Side-chain changes in a nanobody against a helix-turn-helix protein

The target was a helix-turn-helix domain-containing protein from Pseudomonadota.

Target sequence: MNRNKTKTSINAPDWHRAQIQCALRMKGYSLAQLSREYGLSSGTLANALSKPWLKGELIIAMKIGIPPEKIWPSRYYDDEKPVKRILRKVY

Starting nanobody, numbered sequentially along the chain: AVQLQASGGGFVQPGGSLRLSCAASGFDPTAIYDGWFRQAPGKEREFVSAINVFFGTTYYADSVKGRFTISRDNSKNTVYLQMNSLRAEDTATYYCARSDIYVLGGVFEVSDFDVWGQGTQVTVSS

Co-folded model of the target and the binder:
Amino acid sequence: MNRNKTKTSINAPDWHRAQIQCALRMKGYSLAQLSREYGLSSGTLANALSKPWLKGELIIAMKIGIPPEKIWPSRYYDDEKPVKRILRKVY
Amino acid sequence: AVQLQASGGGFVQPGGSLRLSCAASGFDPTAIYDGWFRQAPGKEREFVSAINVFFGTTYYADSVKGRFTISRDNSKNTVYLQMNSLRAEDTATYYCARSDIYVLGGVFEVSDFDVWGQGTQVTVSS
């Protein structure tokens, strides 16, 4: 590989769920393990791969070491404009 | 609930330095940023600095960039503001605050912060 076509505009596609899981596994984590570490059922953190959920996105991004807007640009930008996302939760 | 306690203010001559501390009591699983704001008499509260508690990224208002440094000690649940090269226009009450809003681009507003400490006075005068 090489170099890189890698990047990058804010219109880049979201990472595929397989890329996200691979990046976590390379850091020594699984989604099920992380779910349990955060007091969630084993399948819960995987919901962040399927739909917007700021808490899950921040957990995953922190463990991978990449800002969440680079993993899921579509969730953090609307027509190239940044979107504010709120963590205040919830029940 | 979390409570914030700011300290470290005082009187200092221009060019001097002060270090502010903001200790948090309680656990806050929703915090994304710790920040500092200030308010001079007759003026609106304005942004000074913030730090992202997940990634450690720091942000500064243009007026303090290069002179102020924000940092965080996670083990003490405390955020600091090191203020160097102080000027008369830095005179204000300084407030620490916490935010649960993820902000791209580093443009912070008072309304983005939902937990506030009591202020600590900084006076810079010759």
């Amino acid at each position: 590989m090489n170099r890189n076509k890698t990047k990058t505009s804010i219109n880049a596609p979201d990472w595929h769920r397989a890329q996200i899981q691979c990046a976590l596994r390379m850091k020594g984590y699984s989604l099920a393990q992380l779910s349990r570490e955060y007091g969630l059922s084993s399948g819960t953190l995987a919901n962040a791969l399927s739909k917007p959920w700021l808490k899950g996105e921040l957990i995953i991004a922190m463990k991978i070491g990449i800002p969440p807007e680079k993993i899921w640009p579509s969730r953090y930008y609307d027509d190239e404009k940044p979107v504010k996302r709120i963590l205040r939760k919830v029940y | 609930a979390v409570q914030l306690q700011a300290s470290g203010g005082g009187f200092v001559q221009p060019g001097g330095s002060l270090r502010l501390s903001c200790a948090a009591s309680g656990f806050d699983p929703t915090a994304i940023y710790d920040g500092w704001f200030r308010q001079a008499p007759g003026k609106e509260r304005e942004f000074v600095s913030a730090i992202n508690v997940f990634f450690g990224t720091t942000y500064y208002a243009d007026s303090v960039k290069g002179r102020f440094t924000i940092s965080r000690d996670n083990s003490k649940n405390t955020v600091y503001l090191q203020m160097n090269s102080l000027r008369a226009e830095d005179t204000a009450t300084y407030y620490c605050a916490r935010s649960d809003i993820y902000v791209l681009g580093g443009v912070f507003e008072v309304s983005d912060f939902d937990v506030w400490g009591q202020g600590t006075q900084v006076t810079v005068s010759s």

All structures and effects on binding were computed, not measured.

1. For F55M/D100E/Y102I, computed binding was far weaker than for the starting design, which remained the baseline. In the binder, Phe55 of CDR2 had rested against target Ala61, Met62, Pro67 and Pro68, while Asp100 of CDR3 paired its backbone with target Leu87. Binder Tyr102 had nestled among target Leu54, Leu58, Pro68 and Tyr76, hydrogen-bonding to Glu69 and, backbone to backbone, to Arg85. The variant could not be placed reliably, and no single change could be blamed.

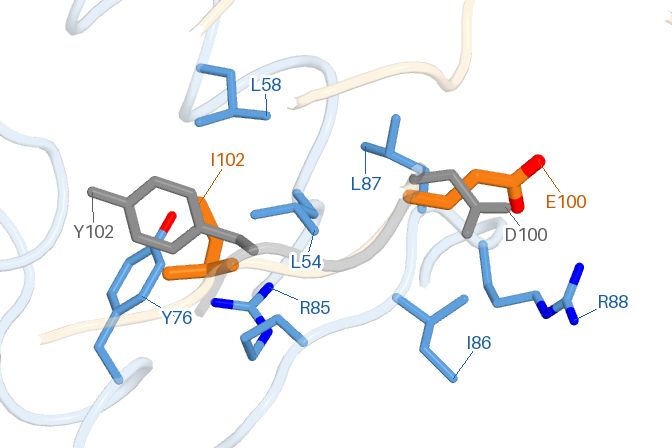
Y102I and D100E near target Leu54, Leu58, Tyr76 and Leu87, with old side chains gray, new ones orange and target residues blue. Here and below, any dashes link polar atoms that lie close in one sampled model; the description keeps to bonds found in a majority of the models.

2. Under L104P, the interface was predicted to become much stronger. This CDR3 proline kept leucine's contacts with target Glu69, Tyr76, Tyr77 and Pro82 and added Val83, while binder Val103 and Asp112 settled against target Lys84. Proline restricts the backbone and may have held the loop in a complementary shape. The variant became the baseline.

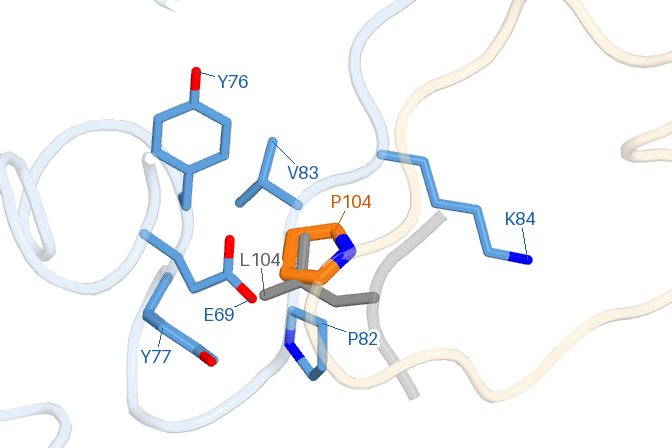
L104P among target Glu69, Tyr76, Tyr77, Pro82 and Val83.

3. Variant Y102H was expected to bind far more loosely than the baseline. Histidine preserved the hydrogen bonds to target Glu69 and Arg85 but no longer reached Leu58. Hydrogen bonding alone was apparently insufficient without the larger ring to fill this hydrophobic site.

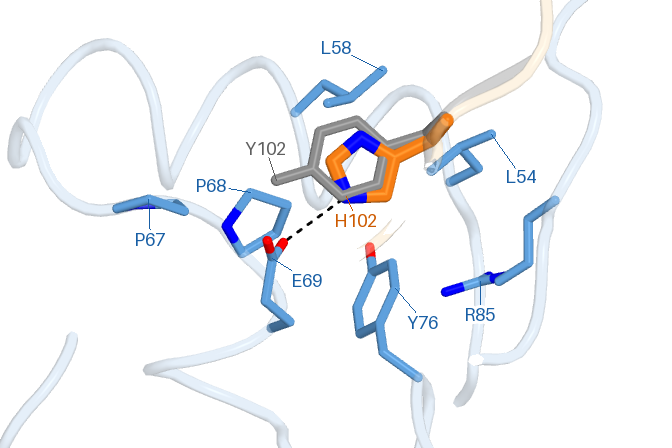
Y102H among target Leu54, Leu58, Glu69 and Tyr76.

4. T30D/D100V/P104W gave a large predicted loss of affinity. In the binder, Asp30 of CDR1 gained a salt bridge to target Arg88 and Val100 kept its backbone bond, but Trp104 lost target Val83 and Phe54 lost target Met62. Removing the proline was a plausible cause, although it was not isolated here.

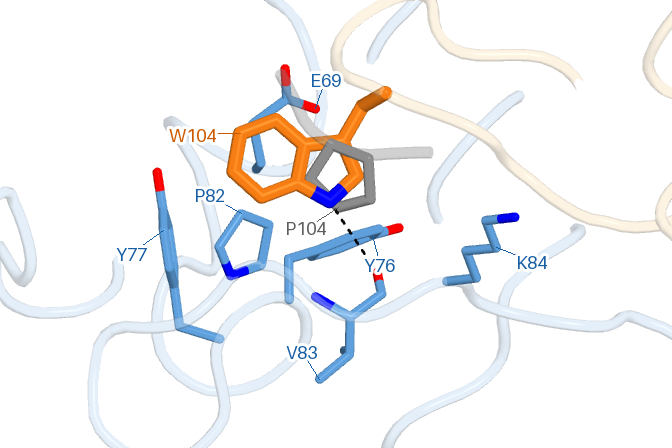
P104W beside target Tyr76, Tyr77, Pro82 and Val83.

5. Computed binding for F55I/D100W was essentially unaltered, and the baseline stood. Binder Ile55 only grazed the target patch around Met62, while Trp100 kept the backbone bond to target Leu87 and traded Ile86 for Lys89. Binder Thr30 and Ile101 also lost contacts. Either both changes were tolerated or their effects cancelled.

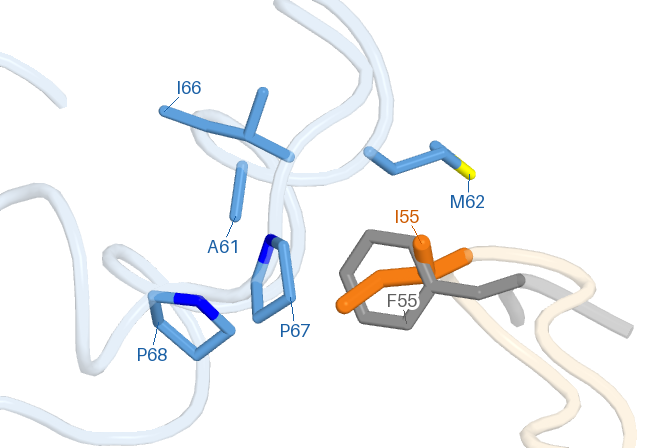
F55I facing target Ala61, Met62, Ile66, Pro67 and Pro68.

6. With V53R/F54G, the modelled interface became stronger, and both CDR2 changes were carried forward. Binder residue 53 had no stable contact before or after, and Gly54 merely brushed target Met62, whereas phenylalanine had leaned on Leu58 and Met62. The contacts did not explain the gain.

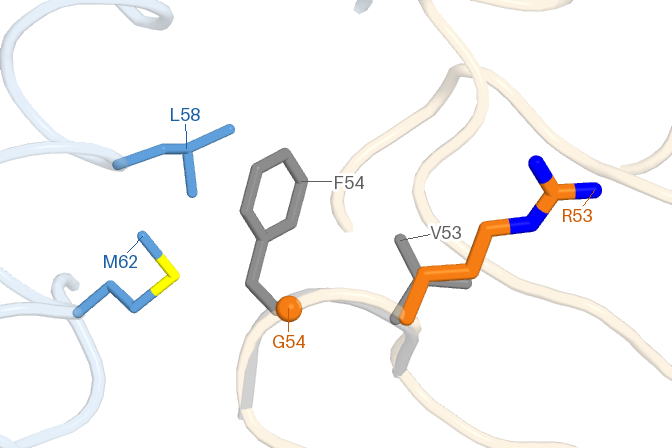
F54G and V53R near target Leu58 and Met62.

7. Variant G54L/Y102V was predicted to be a far looser binder than the baseline. No dependable bound arrangement emerged. Valine lacks the reach and hydroxyl of binder Tyr102, which probably mattered, though the leucine in CDR2 may have contributed.

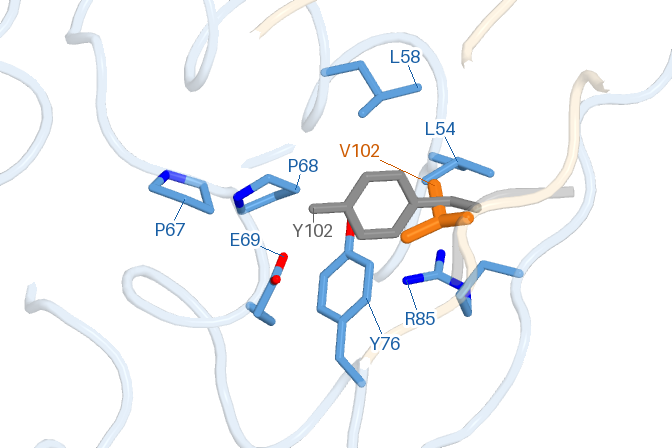
Y102V near target Leu54, Leu58, Glu69 and Tyr76.

8. P29W/I32W brought a steep fall in predicted affinity. In CDR1, binder residue 29 still made no lasting contact, while residue 32 shifted from target Leu87 to Leu58. Binder Asp100 also lost target Ile86, suggesting that the bulky rings disturbed the fit along that target loop.

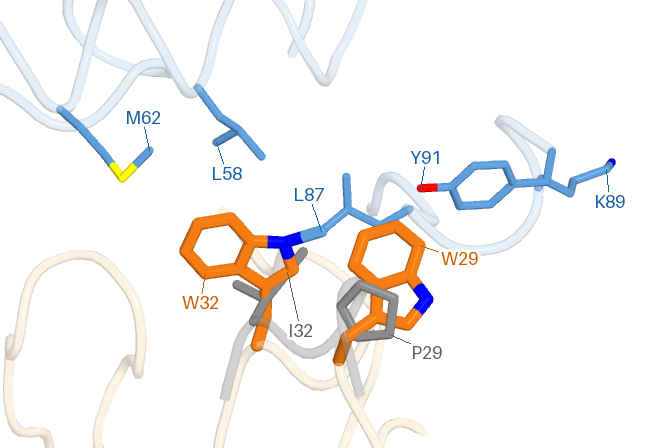
I32W and P29W near target Leu58, Met62, Leu87 and Lys89.

9. For Y102N, computed binding was far weaker. The nanobody no longer had a well-defined position on the target. Small, polar asparagine presumably could not replace the ring against target Leu54, Leu58, Pro68 and Tyr76.

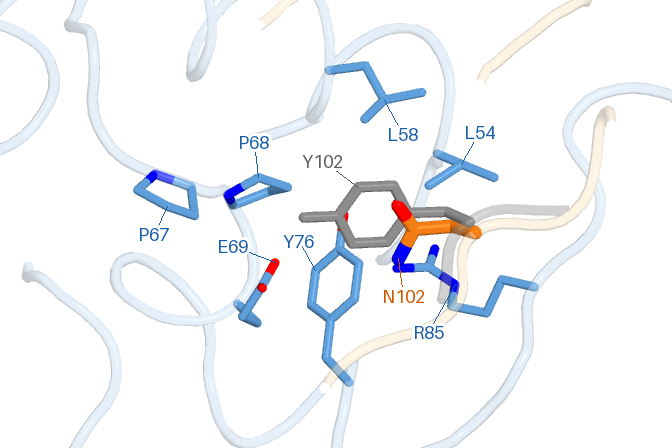
Y102N near target Leu54, Leu58, Pro68 and Tyr76.

10. Under F55M/D100N/D114A, the interface was predicted to strengthen, and this variant became the baseline. Binder Met55 kept target Met62 but exchanged Ala61, Pro67 and Pro68 for Gly65 and Ile66. Binder Asn100 retained target Ile86 and the backbone bond to Leu87, giving up a salt bridge that aspartate had made to Arg88 in the preceding baseline. Binder residue 114 had no stable contact in either form. The gain could be assigned only to the set.

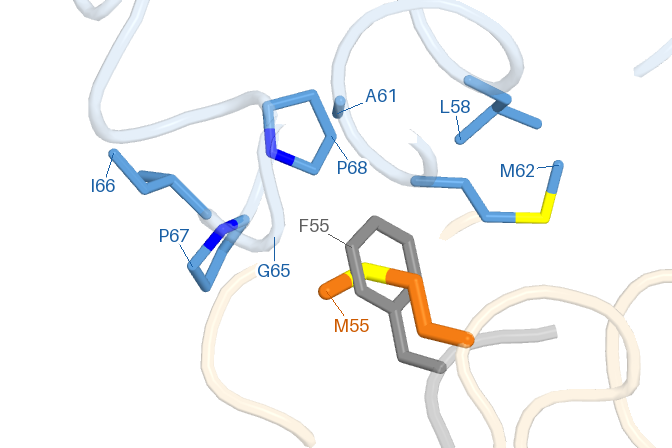
F55M beside target Ala61, Met62, Gly65 and Ile66.

11. Variant G105S was expected to bind on a par with the baseline and was not retained. In CDR3, glycine's backbone hydrogen bond to target Glu69 gave way to a serine contact with Pro82, perhaps an even exchange.

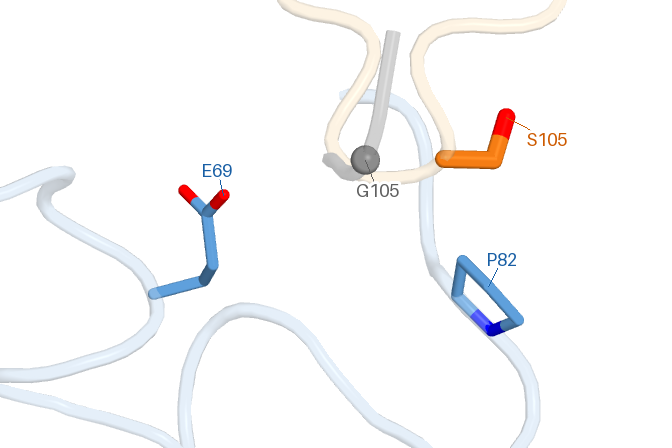
G105S near target Glu69 and Pro82.

12. I101W/Y102A/G105K produced a large predicted affinity loss. Binder Ile101 had lain against target Lys84 and Ile86, and Gly105 had bonded to target Glu69, but the new contacts could not be assigned with confidence. Losing the tyrosine ring may have been enough, given the single changes at binder position 102.

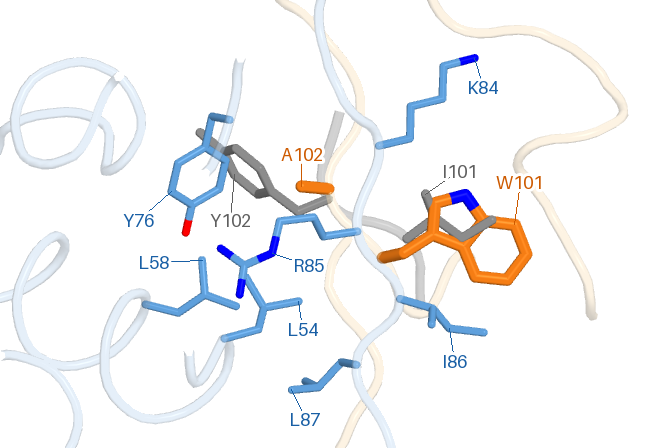
Y102A and I101W, laid onto the earlier design's pose, near target Leu58, Tyr76, Lys84 and Ile86.

13. Computed binding for P104L was weaker. Leucine lost target Val83, and its binder neighbours also let go: Asn100 of target Ile86, Val103 of Lys84, and Gly105 of its bond to Glu69. This reversal supported the inference that proline organized the surrounding loop.

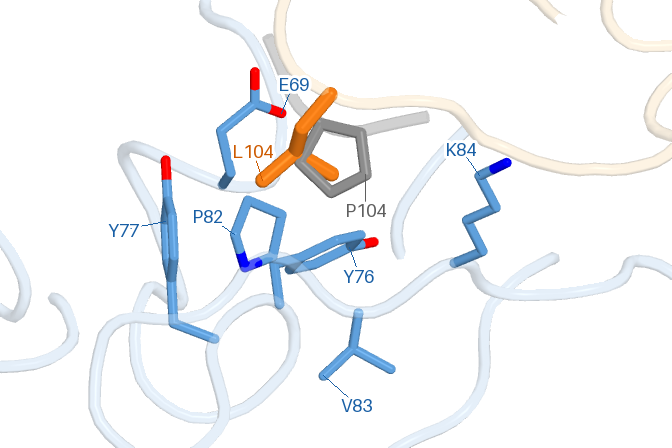
P104L among target Glu69, Tyr77, Pro82, Val83 and Lys84.

14. With G54F/M55T, the modelled interface weakened. Binder Phe54 reached target Leu58 and Leu87, but the short Thr55 held only target Met62, losing Gly65 and Ile66. The cost could have come from losing methionine's reach, glycine's flexibility or both.

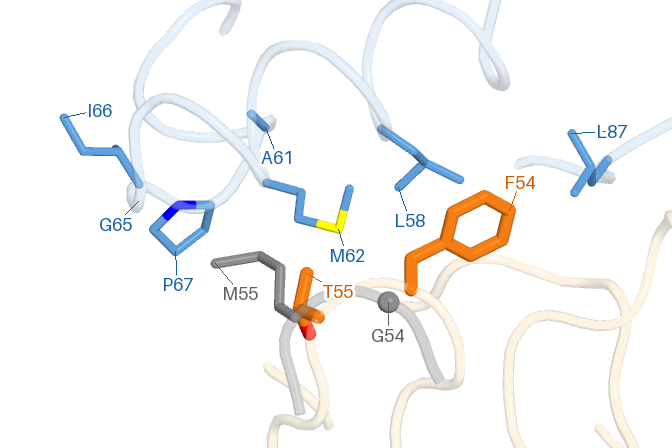
M55T and G54F near target Leu58, Met62, Ile66 and Leu87.

15. Variant G54F/N100F/P104Y was predicted to bind much more loosely than the baseline. With aromatic rings replacing compact residues in CDR2 and CDR3, no reliable complex was obtained. The result agreed with the other replacements of binder Pro104, without separating that change from its companions.

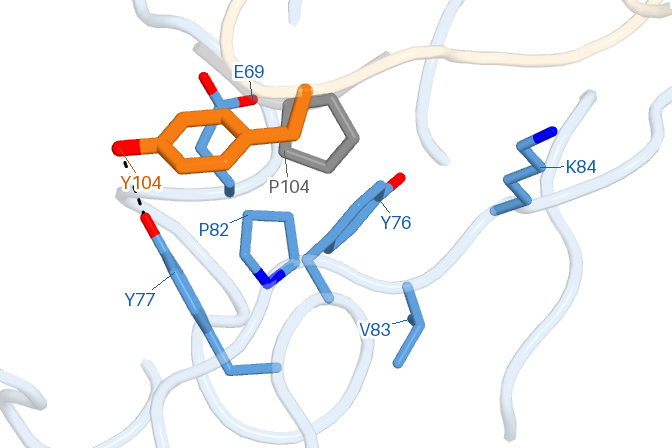
P104Y near target Tyr76, Tyr77, Pro82 and Val83.

16. T30L left predicted affinity about level, and threonine was kept. Both binder side chains touched target Leu87, Arg88 and Lys89, so extra hydrophobicity seemed to offer little beside this partly charged stretch.

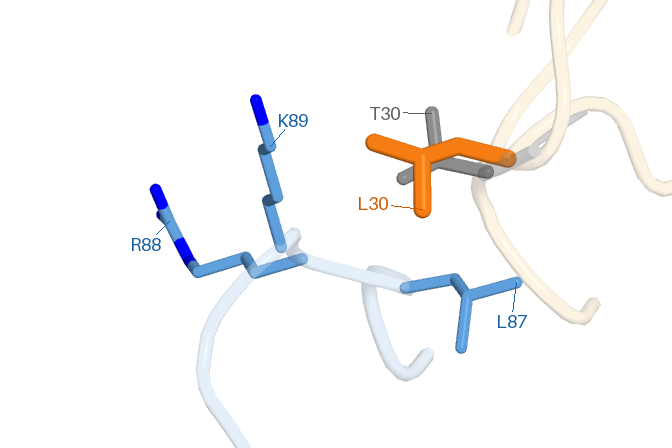
T30L beside target Leu87, Arg88 and Lys89.

17. For T30G/G54L/M55F, computed binding was weaker. Binder Gly30 only skimmed target Leu87 and Lys89, and binder Leu54 met target Leu58 while binder Ile32 lost it. Phenylalanine at binder position 55 kept target Met62 but swapped Gly65 and Ile66 for Ala61 and Pro68. The new hydrophobic contacts apparently did not offset what was lost.

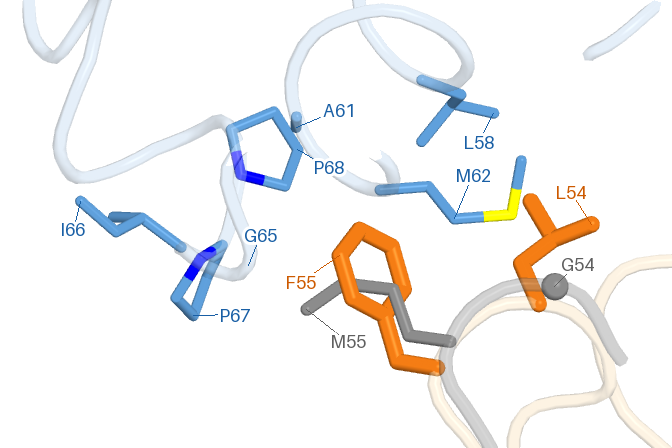
M55F and G54L near target Leu58, Ala61, Met62 and Pro68.

18. Under M55Y/Y102M, the interface was predicted to weaken. Binder Tyr55 spread across the target patch from Ala61 to Pro68. Binder Met102 retained target Leu54, Pro68, Tyr76 and the backbone bond to Arg85, but lost Leu58 and Glu69. The penalty was milder than with other replacements of Tyr102, perhaps because methionine partly filled the site or Tyr55 compensated.

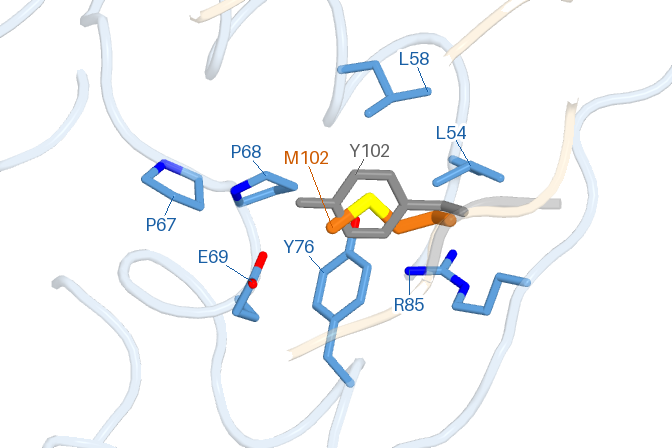
Y102M among target Leu54, Leu58, Pro68, Glu69 and Tyr76.

19. Variant D112K was expected to be a looser binder than the baseline. Reversing this CDR3 charge removed the salt bridge to target Lys84, and the new lysine found no steady partner. Binder Val103 also lost target Lys84, and Asn100 and Ile101 lost target Ile86, suggesting that the charge pair had steadied the neighbouring contacts.

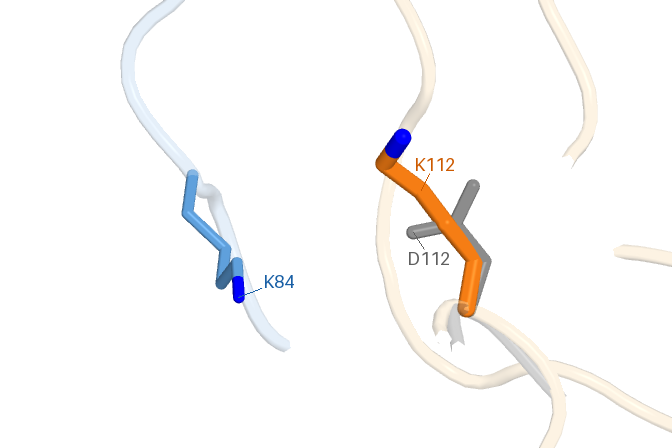
D112K near target Lys84.

The best design was variant 10, which carried V53R/F54G/F55M/D100N/L104P/D114A and was predicted to bind far more tightly than the start, with a confidently modelled interface.

Final sequence: AVQLQASGGGFVQPGGSLRLSCAASGFDPTAIYDGWFRQAPGKEREFVSAINRGMGTTYYADSVKGRFTISRDNSKNTVYLQMNSLRAEDTATYYCARSNIYVPGGVFEVSDFAVWGQGTQVTVSS

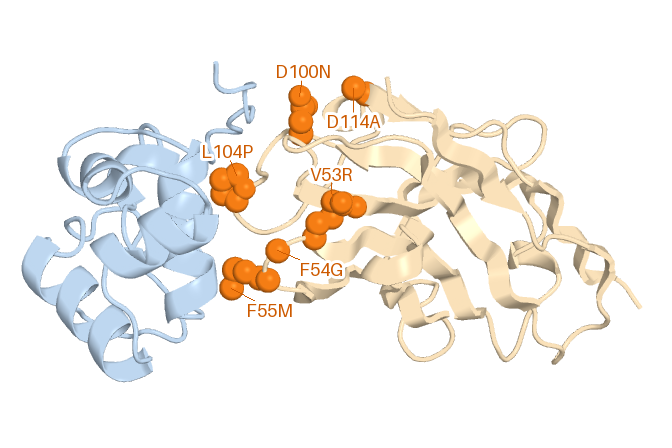
The final complex, with the target pale blue, the binder pale orange and side chains that differ from the start as orange spheres.

The predictions favored an interface carried by the binder's CDR3. Position 102 called for tyrosine, whose ring lay among target Leu54, Leu58, Pro68 and Tyr76 and which hydrogen-bonded to Glu69. Proline was preferred at binder position 104, beside target Pro82 and Val83, and an acidic residue at 112, opposite target Lys84. Backbone hydrogen bonds from binder positions 100 and 102 tied the loop to target Leu87 and Arg85.

In the binder's CDR2, the favored combination was Arg53, a minimal Gly54 and a long, flexible Met55, although none was tested alone, and neither were Asn100 and Ala114 in CDR3. Leucine at binder position 30 and serine at 105 were tolerated without benefit. The predictions argued against replacing the binder's Tyr102 or Pro104, placing a positive charge at 112, or crowding CDR1 with tryptophans at both 29 and 32.